# Mutating a minibinder against PatD

The target is the heterocyst frequency control protein PatD from an unclassified Coleofasciculus.

Target sequence: MLAPSQSQHYQKFQQALEQLYDRMASPDLEVATILEPFQAVKQLYYDRIASLSADNIAPDFTSRWQSVQTEIHKQIRLLETDMMLLQASRSSATFNSRASGIRDRLNTLIQYCQSLLQF

Starting binder: MFEIIEIFEKELSPEGREALKIFKSLSPKDQKEVLKRLINELPEYSPDYAYKLKEIEEYLEEVDDDDYEDDILIFIALFNLYQLIIFDERNSA

Backbone model:
Amino acid sequence: MLAPSQSQHYQKFQQALEQLYDRMASPDLEVATILEPFQAVKQLYYDRIASLSADNIAPDFTSRWQSVQTEIHKQIRLLETDMMLLQASRSSATFNSRASGIRDRLNTLIQYCQSLLQF
Amino acid sequence: MFEIIEIFEKELSPEGREALKIFKSLSPKDQKEVLKRLINELPEYSPDYAYKLKEIEEYLEEVDDDDYEDDILIFIALFNLYQLIIFDERNSA
């Protein structure tokens, strides 16, 4: 179980992920318009999520929490690479394919947040 | 466009920024050779890493010889992928 302050961090992180997802789903999507929402996701992750210590997690929950935290870290790092490659897209087909992959990754991240908040 | 690349450069670790300085000091020909070697030497761990490496390789094959900014982006993407694989090795041991 997460403490109330920890739950609030994951809720804000999930909200930032959802805002980025909504921007990625916009019909007028441009790389310049997603940079600020993406930076907000990263800032919340590194400032509030990555800094959480296992010592502050309930013992019964620690193993599952650590497993999900490791996956969130990997997905955030891959998302950073996704954004670099989205910028480098040379055709509409490549851009749309990479944008679709980013939306899938954001859904995965949101699902991880939801799983932790439900415990 | 340049502004987005600068953000990714600023977010590199101190080790990543040192590696980027060395990469930038190379001739364009040597830069392409380094990128090809990094792609070929990267081990595959999981479908996510293999898929991402394939995307980077396809990008490199499409880039013209004079695309300095594209080569910088490819280097940053590869460096970050290497660091993620190292992180994964440490956590899987």

All structures and binding effects described here are computed predictions, not measurements.

## E55K

The starting binder is the first working design. Its E55, in helix 4, lies near the similarly charged target D82. Against the working design, E55K is predicted to be far weaker. The mutant cannot be placed reliably on the target, so contacts offer no explanation, although repulsion from nearby target R98 is possible.

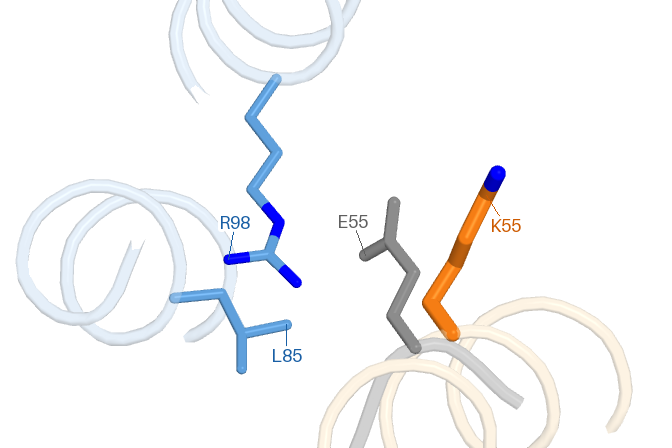
E55K beside target L85 and R98, with the old side chain gray, the new one orange and target residues blue. In every panel, a dashed line is a polar contact in that particular model; the discussion ignores those that don't recur across predictions.

## N80E and L81E

In binder helix 5, N80 grazes target R77, T81 and M84, while L81 grazes target L78. Compared with the working design, the double mutant is expected to bind much worse. No dependable complex emerges. Burying charge against this partly nonpolar surface may be costly, but either mutation could be responsible.

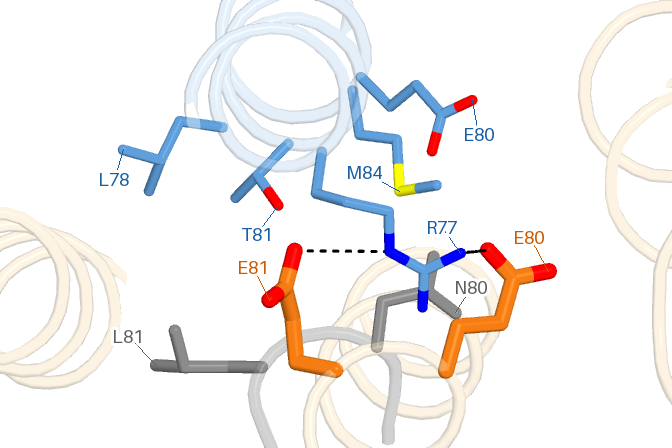
N80E and L81E with target R77, L78, E80, T81 and M84.

## K52M and D67E

Binder K52, in helix 4, rests on target T81, forms a salt bridge with target D82 and lies near positive target R105. Binder loop residue D67 pairs with target R90. Consider K52M with D67E: predicted affinity is about unchanged, and neither is kept.

M52 lies against target L78, T81, D82 and L85, while E67 scarcely reaches target R90. Added packing may offset the lost salt bridges.

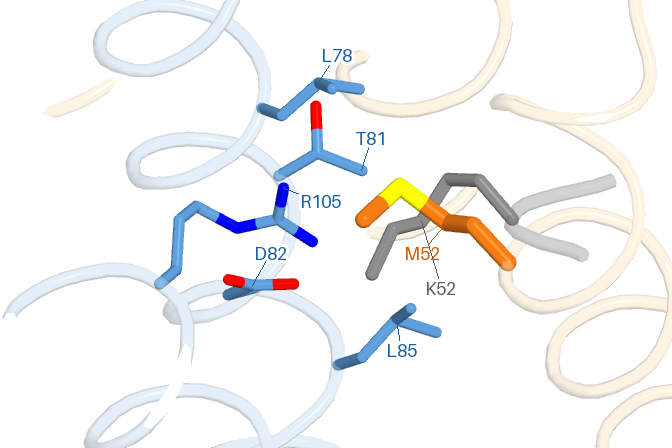
K52M with target L78, T81, D82, L85 and R105.

## L84E

Binder L84, in helix 5, nestles against target K74, R77 and L78. If the binder takes on L84E, its engagement is expected to be severely impaired. The model finds no convincing arrangement. Despite their positive tips, lysine and arginine have hydrocarbon stems, which probably suit leucine here.

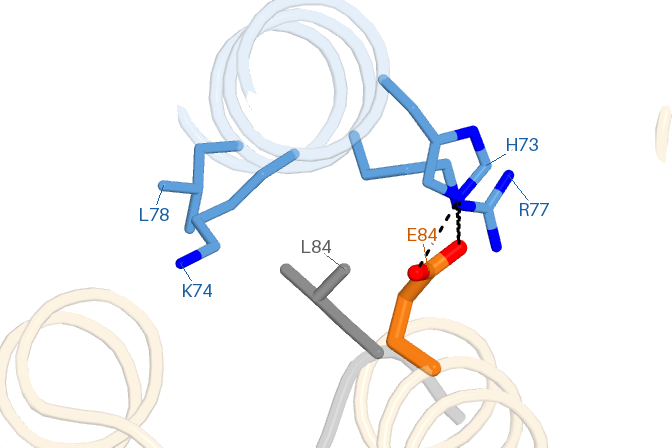
L84E with target H73, K74, R77 and L78.

## I76M

Binder I76, in helix 5, contacts target M84. Set against the working design, I76M is computed to be roughly equivalent, so isoleucine stays. Methionine keeps the contact, suggesting that either nonpolar side chain serves. Elsewhere, binder Q83 gains a hydrogen bond to target R77, while binder Y59 leaves target L85.

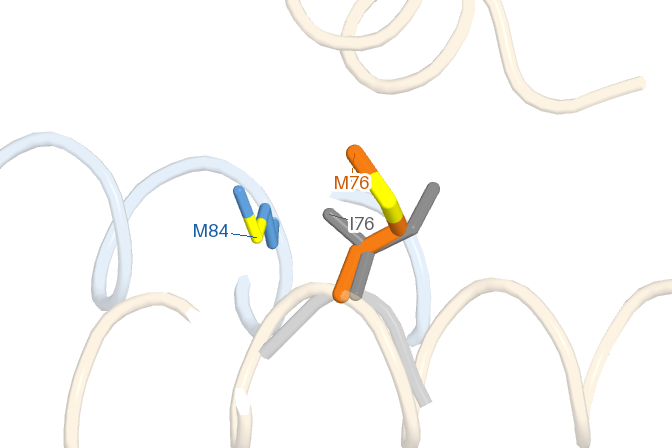
I76M beside target M84.

## E3I

E3, in the binder's N-terminal loop, has no lasting target contact. The E3I mutant is predicted to bind better and becomes the working design.

I3 now meets target L35. Binder F2 settles on target Q87, and binder I4 gains packing with target M83 and a backbone hydrogen bond to target Q87. A nonpolar anchor plausibly steadies this whole end.

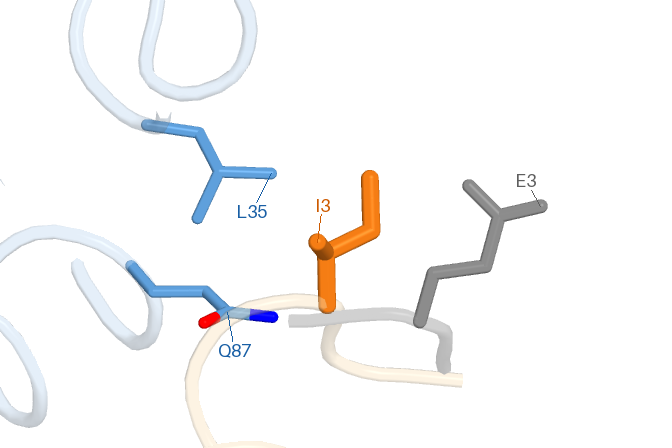
E3I with target L35 and Q87.

## F2N

The neighboring loop residue, binder F2, leans on target Q87. With F2N, modelled affinity is lowered relative to the working design. N2 makes no stable contact, and binder I4 loses target V31, M83 and its hydrogen bond to Q87. The ring may help position I4 in this design.

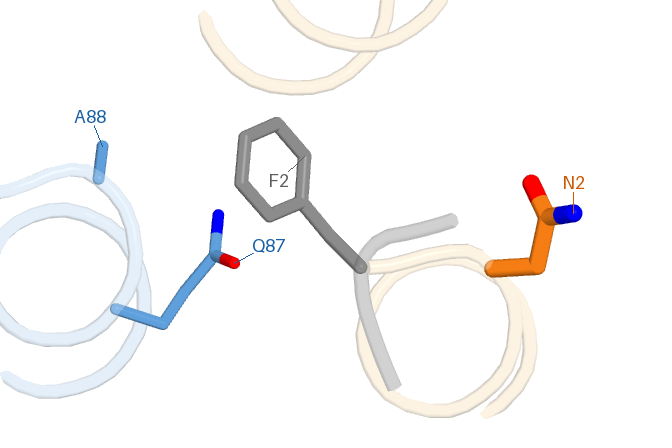
F2N with target Q87 and A88.

## I3L

Binder I3 sits against target L35. If the loop takes on I3L, engagement is expected to be preserved, and isoleucine is retained. Leucine only brushes target L35, which gains contact with binder I4 and loses it with binder I7. Packing seems merely redistributed.

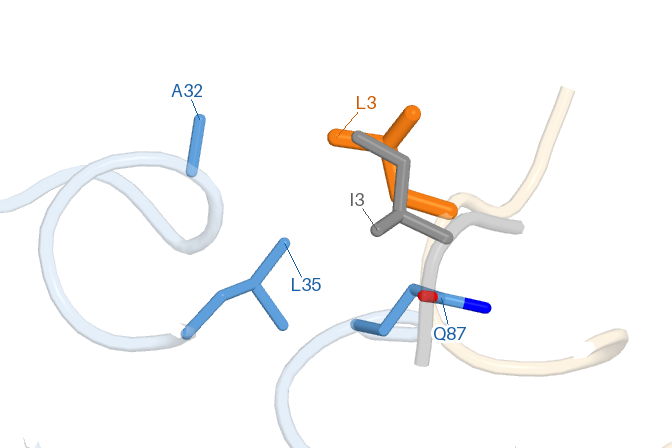
I3L with target A32, L35 and Q87.

## L73F

Binder L73, in helix 5, touches target M84. Next to the working design, L73F is predicted to be weaker. The ring keeps that contact and reaches target A88, but binder I4 loses target M83. Extra bulk here may disturb the fit elsewhere.

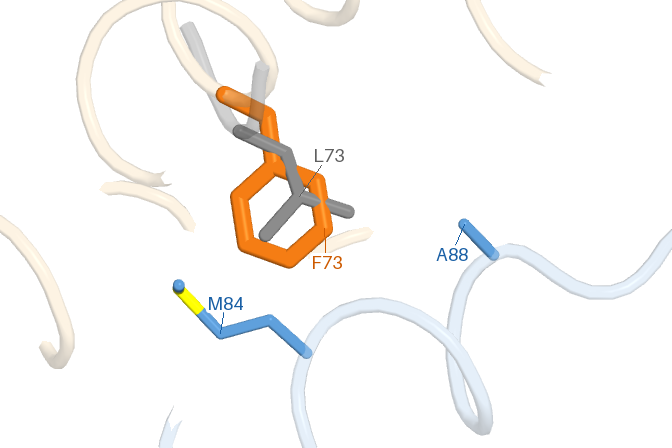
L73F with target M84 and A88.

## K52D

Binder K52 lies on target T81, between the attraction of target D82 and the repulsion of target R105. Versus the working design, K52D is computed to bind worse.

Aspartate reverses the relationships, pairing with R105 and facing the like charge of D82. Binder F2 and I4 also lose contacts around target Q87. The short side chain probably cannot replace lysine's packing.

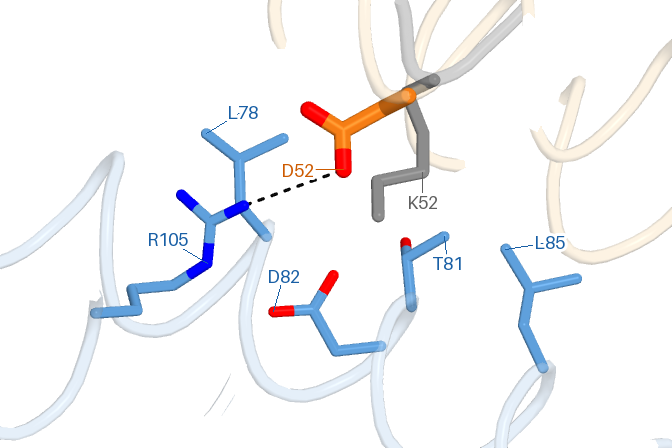
K52D with target L78, T81, D82, L85 and R105.

## I7V

Binder I7, in helix 1, contacts target L35 and Q39. Consider I7V: predicted affinity is neither clearly raised nor lowered, and the mutation is not adopted. Valine only skims target Q39 and K42, suggesting that the lost packing contributes little.

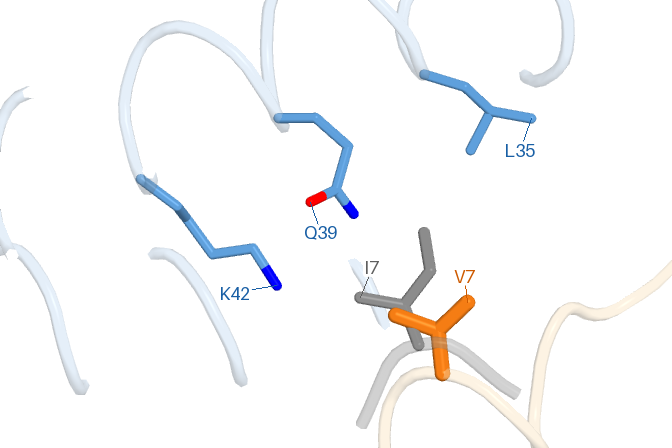
I7V with target L35, Q39 and K42.

## A77M

Binder A77, in helix 5, hardly reaches target T81 and M84. If the binder takes on A77M, its engagement is expected to be enhanced, and the mutation joins E3I in the working design. Methionine fits against target T81, M84 and L85. Its long, flexible side chain likely fills space that alanine leaves empty.

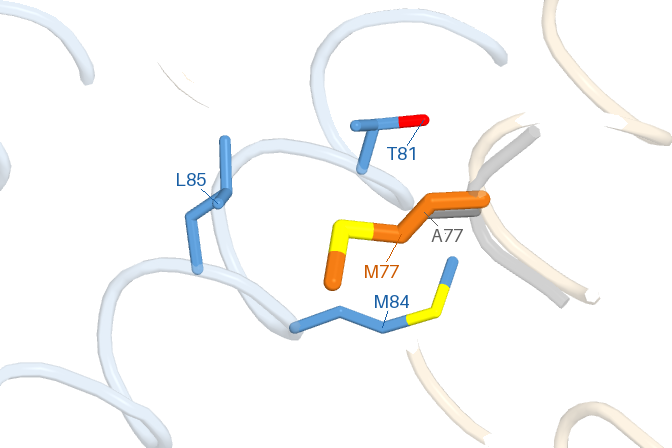
A77M with target T81, M84 and L85.

## K52W and F87S

Binder K52 now touches target L78 and T81 while pairing with D82. Binder F87, in helix 5, rests on target H73. Against the working design, K52W with F87S is predicted to be far weaker.

W52 contacts target L78, T81 and R105, with a hydrogen bond to D82 replacing the salt bridge. S87 has no steady partner, and binder Y59 and D67 lose target L85 and R90, respectively. Tryptophan's bulk, the missing phenyl ring or both may be responsible.

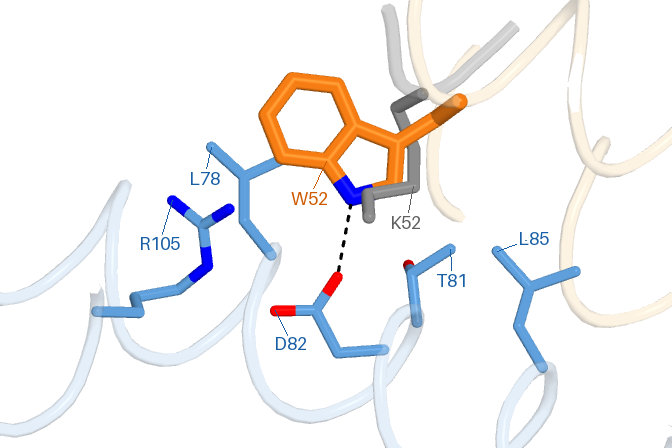
K52W with target L78, T81, D82, L85 and R105.

## I4F and E89I

Binder I4, in helix 1, touches target M83, M84 and Q87, with a backbone hydrogen bond to the last. Binder E89, in helix 5, has no persistent contact. With I4F and E89I, the mutant is predicted to bind better than the working design, and both are carried forward.

F4 keeps the hydrogen bond and spans target V31, L35, F38, M83 and Q87. Binder I3 adds its own backbone hydrogen bond to target Q87, while I89 remains unengaged. Fuller coverage of the nonpolar patch is a plausible cause, but neither mutation is tested alone.

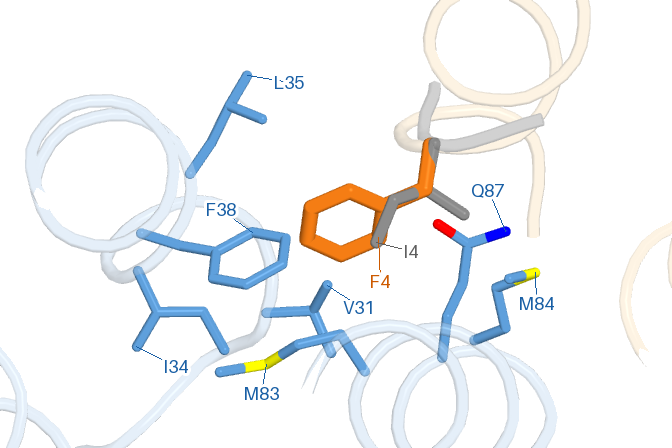
I4F with target V31, I34, L35, F38, M83, M84 and Q87.

## F2N and L81I

Binder F2 now only brushes target Q87, and binder L81 has no steady contact. Consider F2N with L81I: computed affinity stays about level, and the working design stands.

N2 rests on target Q87, and I81 grazes target L78. Binder F4 loses its hydrogen bond, while binder N80 gains one to target R77. F2 may matter less once F4 is present, though compensation by L81I is also possible.

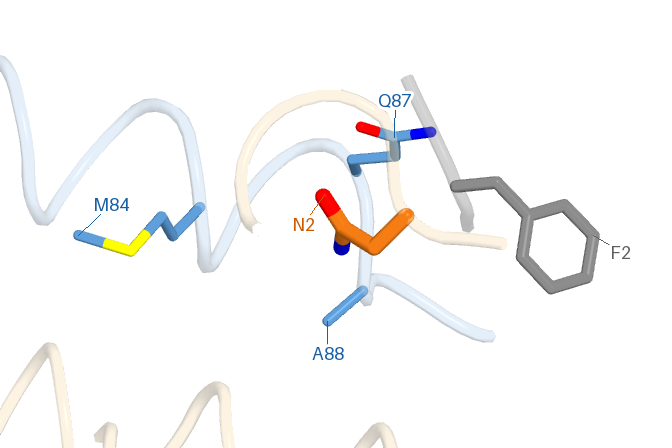
F2N with target M84, Q87 and A88.

## V34L

Binder V34, in helix 3, lies away from the target. With V34L, engagement is expected to be preserved, and valine stays. Leucine is also out of reach, which likely explains the indifference.

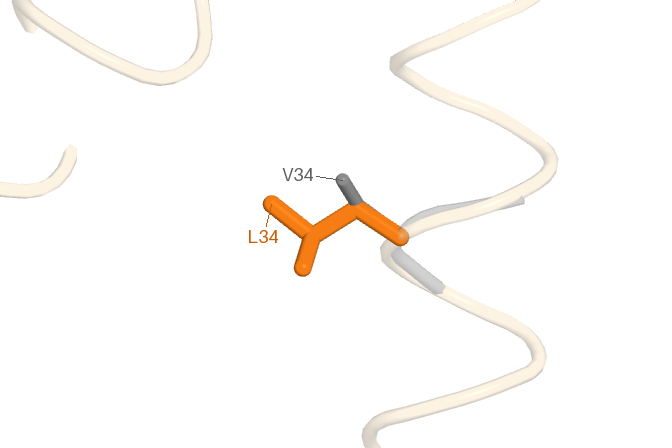
V34L, with no target residue near enough to draw.

## E55Q

Binder E55 contacts target L85, close to negative target D82. Compared with the working design, E55Q is predicted to be about equivalent and is not kept. Glutamine retains the packing and removes the like-charge pairing. Negative charge thus seems dispensable, suggesting that E55K suffers from what lysine adds.

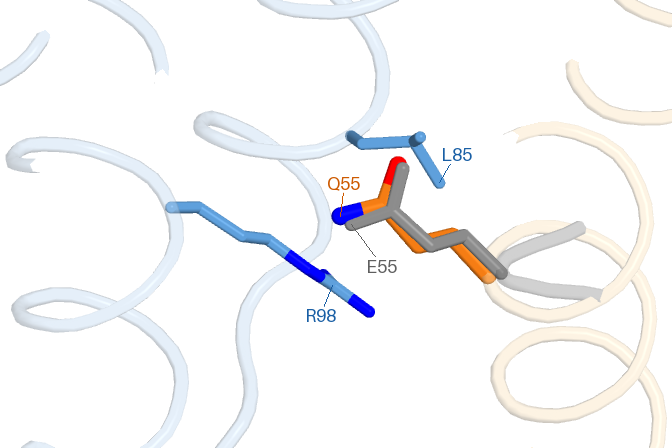
E55Q with target L85 and R98.

## K52W and D70W

Binder K52 pairs with target D82 and touches target L78 and T81. Binder D70, in helix 5, forms a salt bridge with target R90. Versus the working design, K52W with D70W is modelled to bind much worse.

Both salt bridges vanish. W52 contacts target L78, T81 and L85 and hydrogen-bonds to D82, while W70 meets target A88. Binder Y59 loses target L85 and A88, perhaps crowded out by the rings. Both mutants containing K52W fare poorly, but neither isolates it.

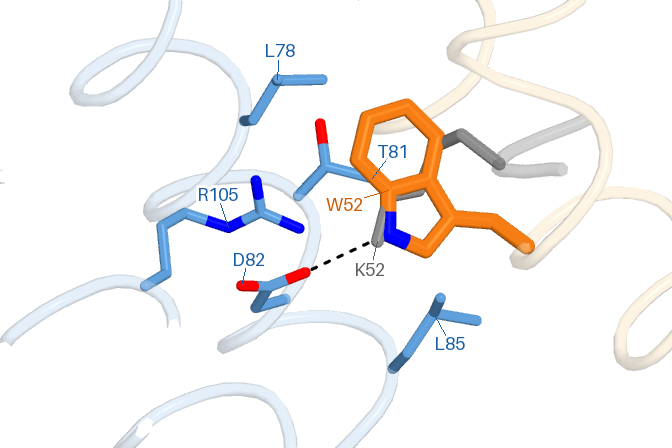
K52W with target L78, T81, D82, L85 and R105.

## The resulting design and what PatD wants

The best design carries E3I, I4F, A77M and E89I and is predicted to bind far better than the start.

Final binder: MFIFIEIFEKELSPEGREALKIFKSLSPKDQKEVLKRLINELPEYSPDYAYKLKEIEEYLEEVDDDDYEDDILIFIMLFNLYQLIIFDIRNSA

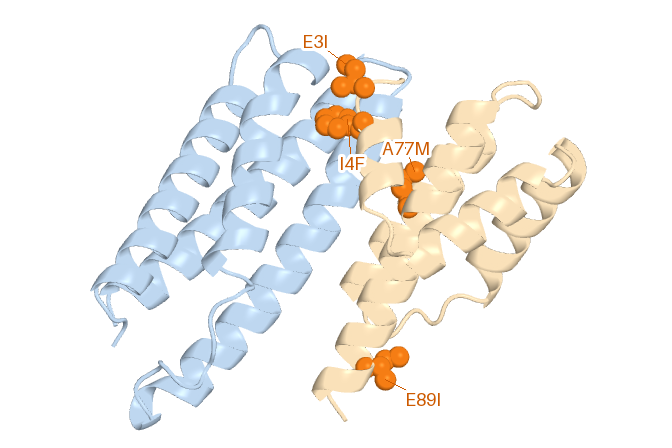
The final complex, with the target pale blue, the binder pale orange and the mutated side chains as orange spheres.

The predictions favor nonpolar side chains sized to their sites. At the binder's N-terminal end, an aliphatic residue at position 3 and phenylalanine at 4 cover the patch around target V31, L35, F38 and M83, with backbone hydrogen bonds to target Q87. Binder F8, L73, I76 and M77 surround target M84, with methionine preferred to alanine at 77. Binder L84 lies against target K74, R77 and L78, and binder Y59 covers target L85 and A88.

Salt bridges border this packing: binder E11 with target K42, binder K52 with target D82, binder D67 and D70 with target R90, and binder D88 with target K74. Binder position 52 appears to suit a long, slender side chain, whether lysine or methionine.

In the binder, the predictions disfavor lysine at 55, aspartate at 52, phenylalanine at 73, and glutamate at 84 or at 80 and 81 together. They also disfavor K52W combined with F87S or D70W, and tolerate losing F2 only in some contexts.